Mutating a Nanobody Against a Bacteroidota SRPBCC Domain Protein

The surface covered by this nanobody lies on an SRPBCC domain-containing protein from Bacteroidota. It is formed by helices, strands and their connecting loops, and mixes aromatic side chains with polar and charged ones. None of these binders was made or assayed; all structures and effects on binding are predictions.

Target sequence, possibly one domain of the protein: MFQIFHDVDIKASASDIYKMITTEEGLNIWWTTKSSGTPQINQQYNFYFTDDYDWYARVIDCETDKFINFKLEKADKDWISTSLKFEIIPKDTTTNMLRFEHIGWKQANDHFRRTNFCWGQYLAIMKKWLEK

Starting nanobody: QVQLQESGGGLVQAGGSLRLSCAASGRTISNYIMGWYRQAPGKERELVATIFGETFIDYADSVRGRFTIARDNAKNTVYLQMNSLNPEDTAVYYCNAALPMFADRKGAHYWGQGTQVTVSS

Structure prediction before any mutation:
């Protein structure tokens, strides 16, 4: 199994970071075109990008302002059964580190390599938004 | 659904300048890679410039230093400032939007109808 990792320092509160990852308004700023869901174990999120890329994931674990773990249920073939893990780790009084993992890839194929770069771009957008 | 409408094309003499605009509707474009492409008669459509966020800007070698891409998220609009135009810049210019994860997939791109730029010598 192969994994994607990104650690990003963000000068923002844990609550603000958590909202960017878990709310429709937050997700639509940096990642999705539309979305829905509730950050509670076993609840399903919709991650809508286009009619051809209308994805779904289930919250398999979470704790407010600390972490959330999504498991993909409908997505591209190589994303199915992968998980997106977001963990917010305090660094100092003004900064939290967002630890991102995309785990459960069966192959380090071309799409895996491209996705690795895309996640970096998306997380940079989230960081920029939160630090303004 | 994202709809894109280009404007600002026209006829200009070599050495002149034009500013193209692309107004987006249907969705906000803040999380899209926005781009300009161009197609001269009998040629394939080619990339001119892309912008994603404030940090990820890229230009084709043929326009680097002469063209500037910019975005105004409050107006949901992307611009292409074209300076020092030469006749080889003559083409239909198209605005493009795609999400980063799907930018390699042709069916996930939204296109405008294009605006003609003609540079005379």
């Amino acid at each position: 199994m192969f994994q994607i990792f990104h650690d990003v320092d963000i000068k923002a509160s844990a609550s603000d970071i958590y909202k960017m990852i878990t709310t429709e308004e937050g997700l639509n700023i940096w990642w999705t075109t539309k979305s829905s869901g509730t950050p509670q174990i076993n609840q399903q999120y919709n991650f809508y990008f286009t009619d051809d890329y209308d994805w779904y994931a289930r919250v398999i674990d979470c704790e407010t302002d600390k972490f959330i773990n999504f498991k993909l249920e409908k997505a591209d073939k190589d994303w199915i059964s992968t998980s997106l893990k977001f963990e917010i780790i305090p660094k100092d009084t003004t900064t939290n580190m967002l630890r991102f993992e995309h785990i459960g890839w069966k192959q380090a194929n071309d799409h895996f390599r491209r996705t690795n770069f895309c996640w970096g771009q998306y997380l940079a957008i989230m960081k920029k938004w939160l630090e303004k | 659904q994202v709809q894109l409408q280009e404007s600002g094309g026209g006829l200009v003499q070599a050495g002149g300048s034009l500013r193209l605009s692309c107004a987006a509707s249907g969705r906000t474009i803040s999380n899209y890679i926005m781009g300009w492409y161009r197609q001269a008669p009998g040629k394939e459509r080619e990339l001119v410039a892309t912008i994603f966020g404030e940090t990820f800007i890229d230009y084709a070698d043929s326009v680097r230093g002469r063209f500037t891409i910019a975005r105004d998220n409050a107006k949901n609009t992307v611009y292409l400032q074209m300076n020092s135009l030469n006749p080889e810049d003559t083409a239909v210019y198209y605005c493009n939007a795609a999400l980063p994860m799907f930018a390699d997939r042709k069916g996930a791109h939204y296109w405008g109808q294009g605006t003609q730029v003609t540079v005379s010598s």

Residues are numbered sequentially along each chain, not by an antibody scheme. Each step introduced one mutation into the parent, the best design up to that point, and was judged against it.

1. Valine in place of Met101, in the nanobody's CDR3, gave a far poorer predicted binder. The methionine had lain against target Trp31, Phe49, Trp79 and Tyr122, whereas the mutant could not be placed reliably on the target. A short, branched side chain probably could not reach into this aromatic pocket. The parent was kept.

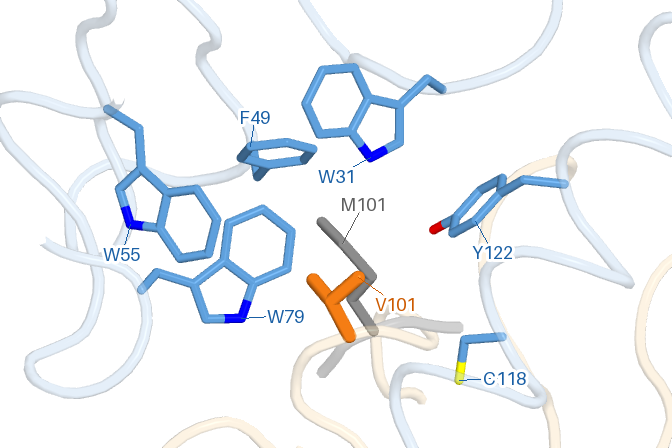
Valine in place of Met101 near target Trp31, Phe49, Trp79 and Tyr122, with the old side chain gray, the new one orange and target residues blue. These views use one predicted model apiece and draw its polar contacts as dashes; only those that persist from model to model count as bonds in the text.

2. With alanine in place of Ile33, in CDR1, predicted affinity increased. Neither side chain made lasting contact with the target, and some contacts elsewhere were lost, including that of nanobody Arg27 with target Lys34. The contacts do not explain the gain, though a smaller residue may have let the loops settle differently. This design became the parent.

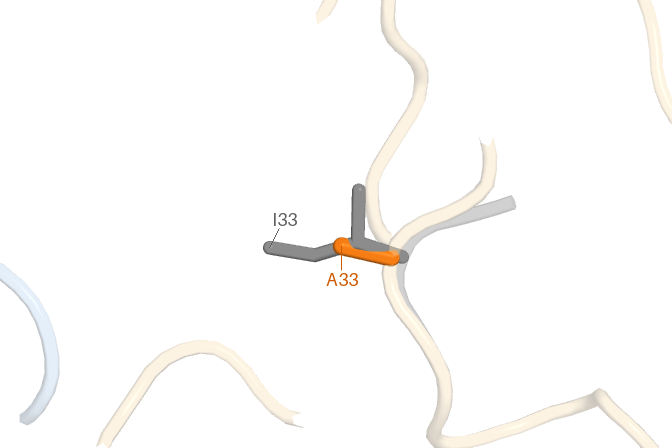
Alanine in place of Ile33, with no target residue near enough to be drawn.

3. Valine in place of Ala103, in CDR3, was predicted to impair binding. The alanine had no persistent partner on the target, and the valine only grazed target Arg114. The added bulk bought little contact and may have crowded the loop, so alanine stayed.

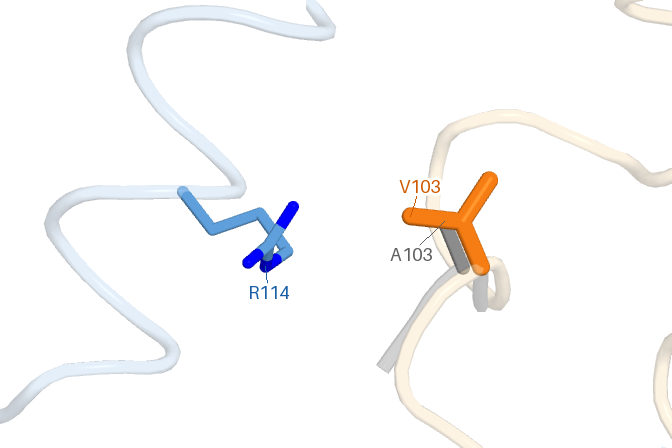
Valine in place of Ala103, beside target Arg114.

4. Glutamine in place of Arg105, also in CDR3, left predicted affinity about the same. The arginine had rested on target Tyr53, formed a salt bridge with Asp76 and hydrogen-bonded to His111; the glutamine leaned on target Arg114 instead. Contacts in CDR1 and CDR2 were both gained and lost. The salt bridge appeared dispensable, but with no clear gain the parent was retained.

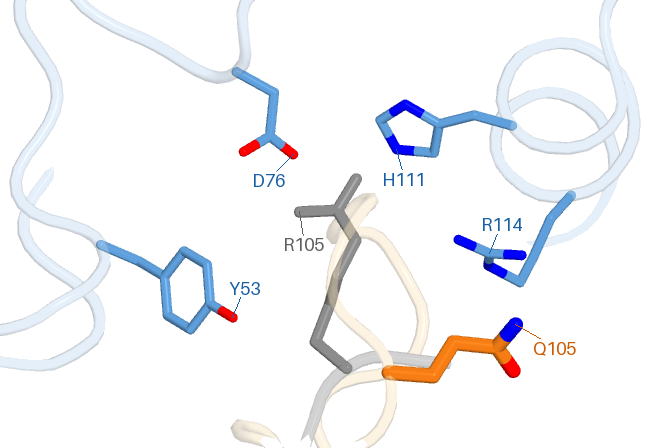
Glutamine in place of Arg105, with target Tyr53, Asp76, His111 and Arg114.

5. The design with tyrosine in place of Phe102, in CDR3, came out far behind in the prediction. The phenylalanine had nestled against target Phe49, Tyr53 and Trp55, but the mutant yielded no dependable complex and was dropped. Tyrosine differs only by a hydroxyl group, which suggests that the site lacked either room or a hydrogen-bonding partner for it.

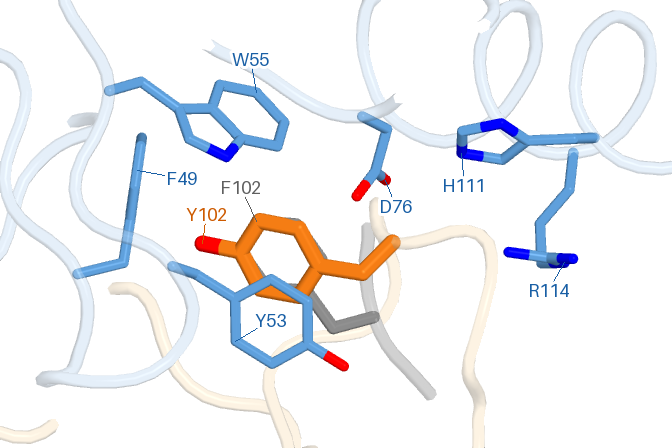
Tyrosine in place of Phe102, near target Phe49, Tyr53 and Trp55.

6. Threonine in place of Phe56, in CDR2, sharply decreased predicted affinity. The ring had covered target Gln121, Ala124 and Ile125 along a helix, while threonine merely brushed Gln121. A new salt bridge between nanobody Glu54 and target Lys128 did not make up the difference. This patch seemed to need a broad nonpolar side chain, and phenylalanine was kept.

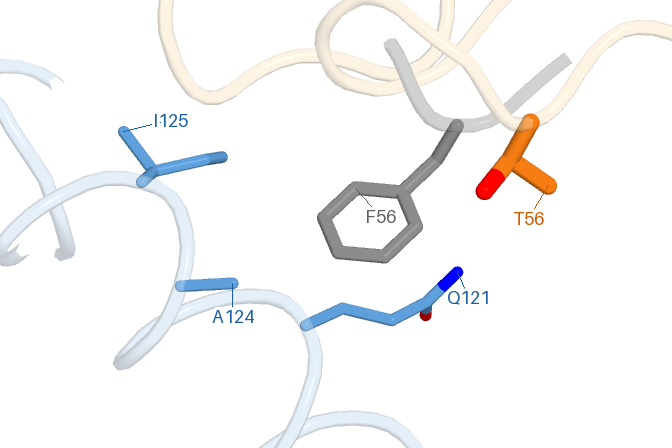
Threonine in place of Phe56, facing target Gln121, Ala124 and Ile125.

7. Isoleucine in place of Met101 made a poorer predicted binder. It kept contact with target Trp79 and Tyr122 and added Cys118, but lost Trp31 and Phe49. The penalty was smaller than with valine, as might be expected if its extra carbon restored part of methionine's reach. Hydrophobicity alone was apparently insufficient, and the parent stood.

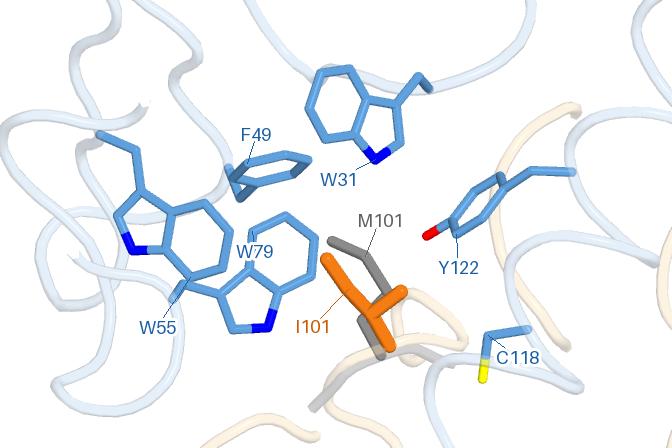
Isoleucine in place of Met101, among target Trp31, Phe49, Trp79, Cys118 and Tyr122.

8. Methionine in place of Phe102 was predicted to improve binding. It met the same target residues, Phe49, Tyr53 and Trp55, and its backbone gained a hydrogen bond to target Arg114. In CDR1, nanobody Asn31 traded a hydrogen bond with target Thr32 for bonds with Trp31, Thr33 and Tyr122. A slimmer, flexible side chain may have preserved the nonpolar contact while letting CDR3 seat more favorably. The mutation was carried forward.

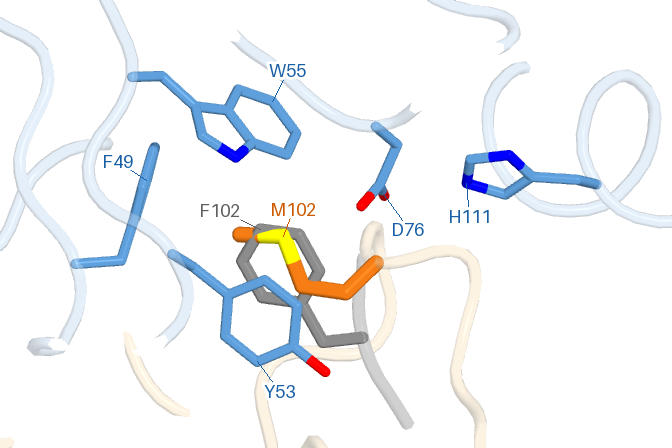
Methionine in place of Phe102, against target Phe49, Tyr53 and Trp55.

9. In this new parent, valine in place of Ala103 again came out behind in the prediction. The alanine now sat against target Asp76 and His111, and its backbone hydrogen-bonded to both and to Arg114. Valine held none of these contacts, and nanobody Pro100 and Met102 lost their backbone bonds to target Arg114. Branching probably kept the loop from approaching closely, and the mutation was discarded.

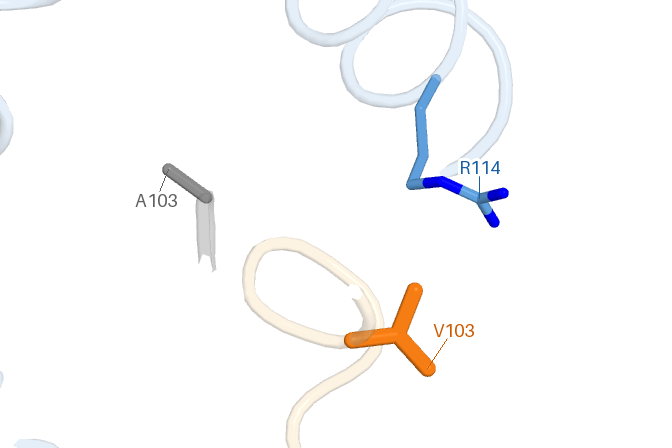
Valine in place of Ala103 near target Arg114, with the parent laid onto the new pose.

10. With proline in place of Met102, predicted affinity decreased steeply. No trustworthy pose remained to replace the methionine's contacts with target Phe49, Tyr53, Trp55 and Arg114. Proline has little reach, lacks an amide hydrogen and restricts the backbone, any of which could have upset the loop. Methionine was retained.

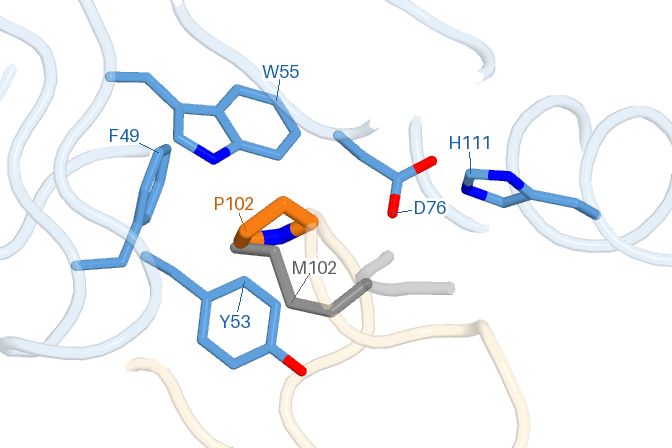
Proline in place of Met102, near target Phe49, Tyr53 and Trp55.

11. Phenylalanine in place of Tyr32, in CDR1, produced a better predicted binder. The tyrosine had hydrogen-bonded to target Thr33 in the starting design, but in the parent it only skimmed Thr33, Phe49 and Thr50. Phenylalanine settled against target Thr50, and nanobody Asn31 gained contact with target Thr32. Removing a hydroxyl that had lost its partner may have allowed a closer fit. This design became the parent.

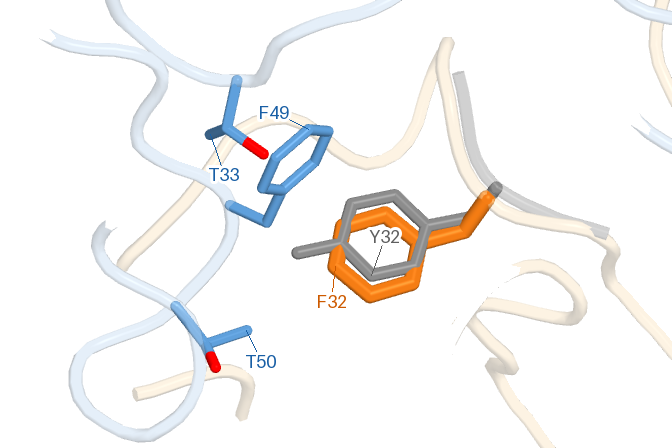
Phenylalanine in place of Tyr32, with target Thr33, Phe49 and Thr50.

12. Phenylalanine in place of Ser30, in CDR1, had little effect on predicted binding. Serine had only glanced off target Asn28, whereas the ring lay against Asn28 and Ile29. However, nanobody Arg27 lost its salt bridge with target Asp51, which may have offset the added contact. The mutation was not adopted.

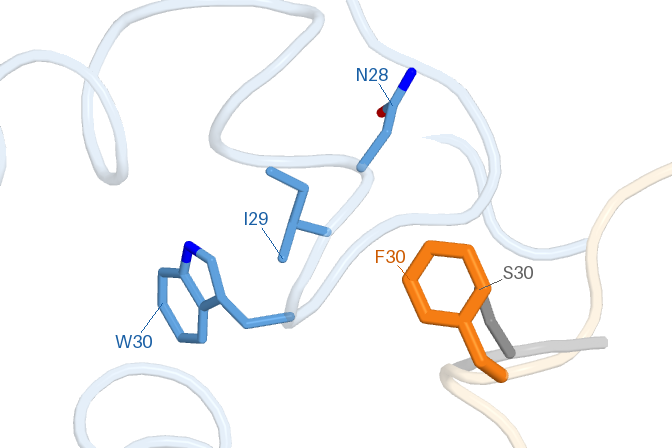
Phenylalanine in place of Ser30, beside target Asn28, Ile29 and Trp30.

13. The design with alanine in place of Asp104, in CDR3, came out roughly level in the prediction. The aspartate's starting salt bridge with target Arg114 was already absent in the parent, leaving only a faint contact with target Tyr53. Alanine made a backbone hydrogen bond to Arg114, and nanobody Arg105 lost its contact with that like-charged residue. The carboxylate seemed to contribute little, but the parent was kept.

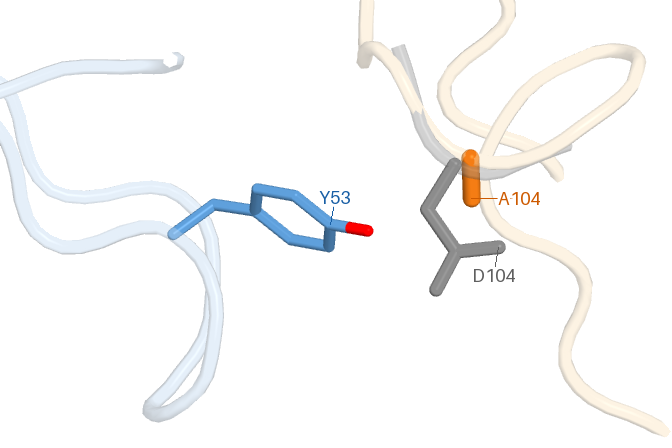
Alanine in place of Asp104, near target Tyr53.

14. Tyrosine in place of Met101 decreased predicted affinity. It kept target Trp79, Cys118 and Tyr122 and the backbone bond to His111, but exchanged Trp31 and Trp119 for Phe49 and Trp55. Nanobody Met102 lost target Phe49, and Glu54 lost a salt bridge with target Lys132. The rigid ring probably could not follow methionine's path into the pocket and shifted its neighbors instead. Methionine stayed.

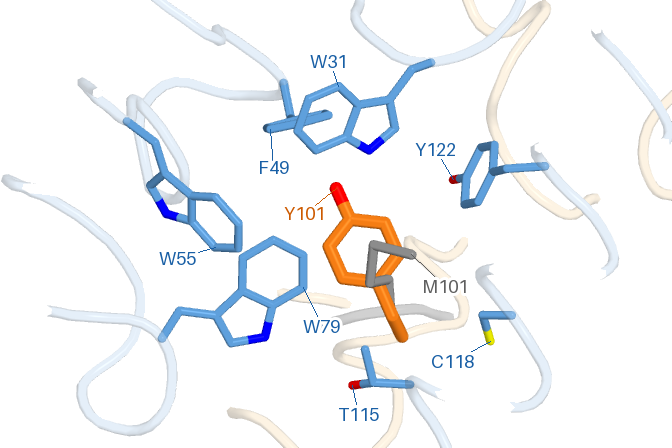
Tyrosine in place of Met101, among target Trp31, Phe49, Trp55, Trp79, Cys118 and Tyr122.

15. Phenylalanine in place of Asp104 was predicted to impair binding. Where aspartate had scarcely reached target Tyr53, the ring lay against target His111, and other CDR3 residues added contacts. Yet nanobody Arg27, in CDR1, lost its hold on target Tyr48 and Asp51. Since alanine was tolerated, the likelier cause was bulk that shifted the nanobody, rather than the loss of charge. The parent was unchanged.

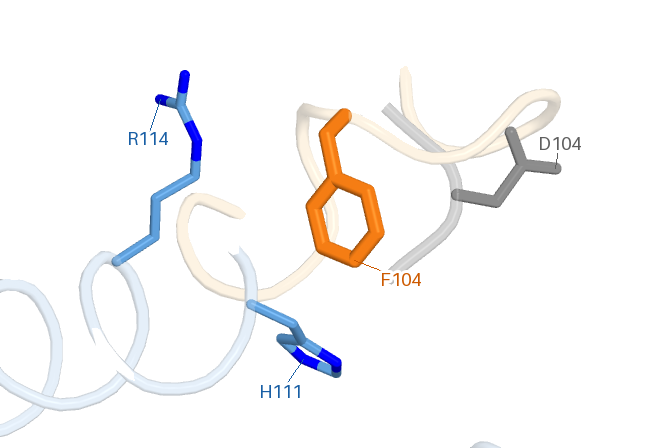
Phenylalanine in place of Asp104 near target His111 and Arg114, with the parent laid onto the new pose.

16. Proline in place of Met102, now alongside Phe32, again gave a much poorer predicted binder. The methionine had still engaged target Phe49, Tyr53, Trp55 and Arg114, and the mutant again had no credible pose. The change in CDR1 did not rescue it, consistent with a problem local to CDR3, and it was set aside.

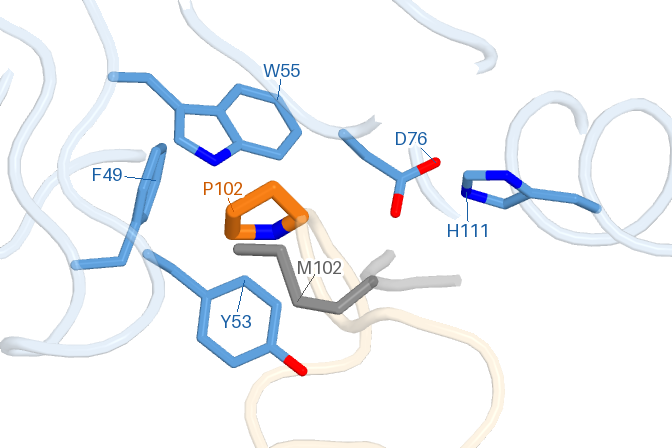
Proline in place of Met102 in the Phe32 parent, near target Phe49, Tyr53 and Trp55.

17. With glutamine in place of Met102, the design came out behind in the prediction. Glutamine preserved contact with target Tyr53 and Trp55 and the backbone bond to Arg114, but lost Phe49; nanobody Ala103 also stopped resting against target Asp76. Because glutamine is close to methionine in size and flexibility, its polar amide was the probable liability among these aromatic rings. The parent was retained.

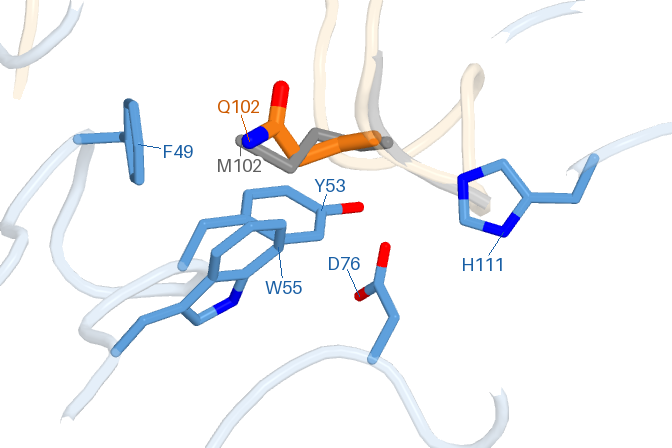
Glutamine in place of Met102, near target Phe49, Tyr53 and Trp55.

The best design overall came from step 11 and carried alanine in place of Ile33, methionine in place of Phe102 and phenylalanine in place of Tyr32. It was a far better predicted binder than the starting nanobody, and its interface was modelled with confidence.

Final nanobody: QVQLQESGGGLVQAGGSLRLSCAASGRTISNFAMGWYRQAPGKERELVATIFGETFIDYADSVRGRFTIARDNAKNTVYLQMNSLNPEDTAVYYCNAALPMMADRKGAHYWGQGTQVTVSS

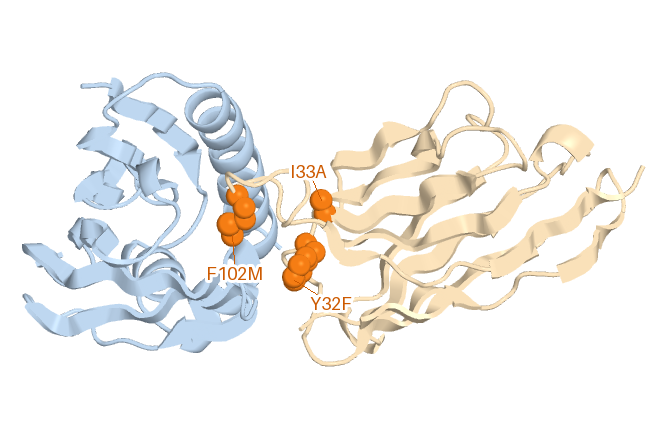
The whole final complex, with the target pale blue, the nanobody pale orange and the side chains that differ from the start as orange spheres.

On this target, the predictions favor an interface centered on two flexible, nonpolar side chains in CDR3. Nanobody Met101 suited the pocket of target Trp31, Trp79, Cys118, Trp119 and Tyr122 better than branched residues or tyrosine. Met102 suited target Phe49, Tyr53 and Trp55, where phenylalanine served less well, glutamine was unfavorable, and tyrosine and proline were especially poor. Next to them, a small residue at nanobody position 103 appeared to let the backbone reach target Asp76, His111 and Arg114.

Around this core, the predictions favor a large nonpolar residue at nanobody position 56, over target Gln121 and Ala124, a ring without a hydroxyl at 32, against target Thr50, and alanine over isoleucine at 33. Charge at nanobody positions 104 and 105 mattered little. Added bulk is best avoided at 103 and 104, and brought no clear benefit at 30; at both 30 and 104, the new contacts of a ring came with the loss of the salt bridge between nanobody Arg27 and target Asp51.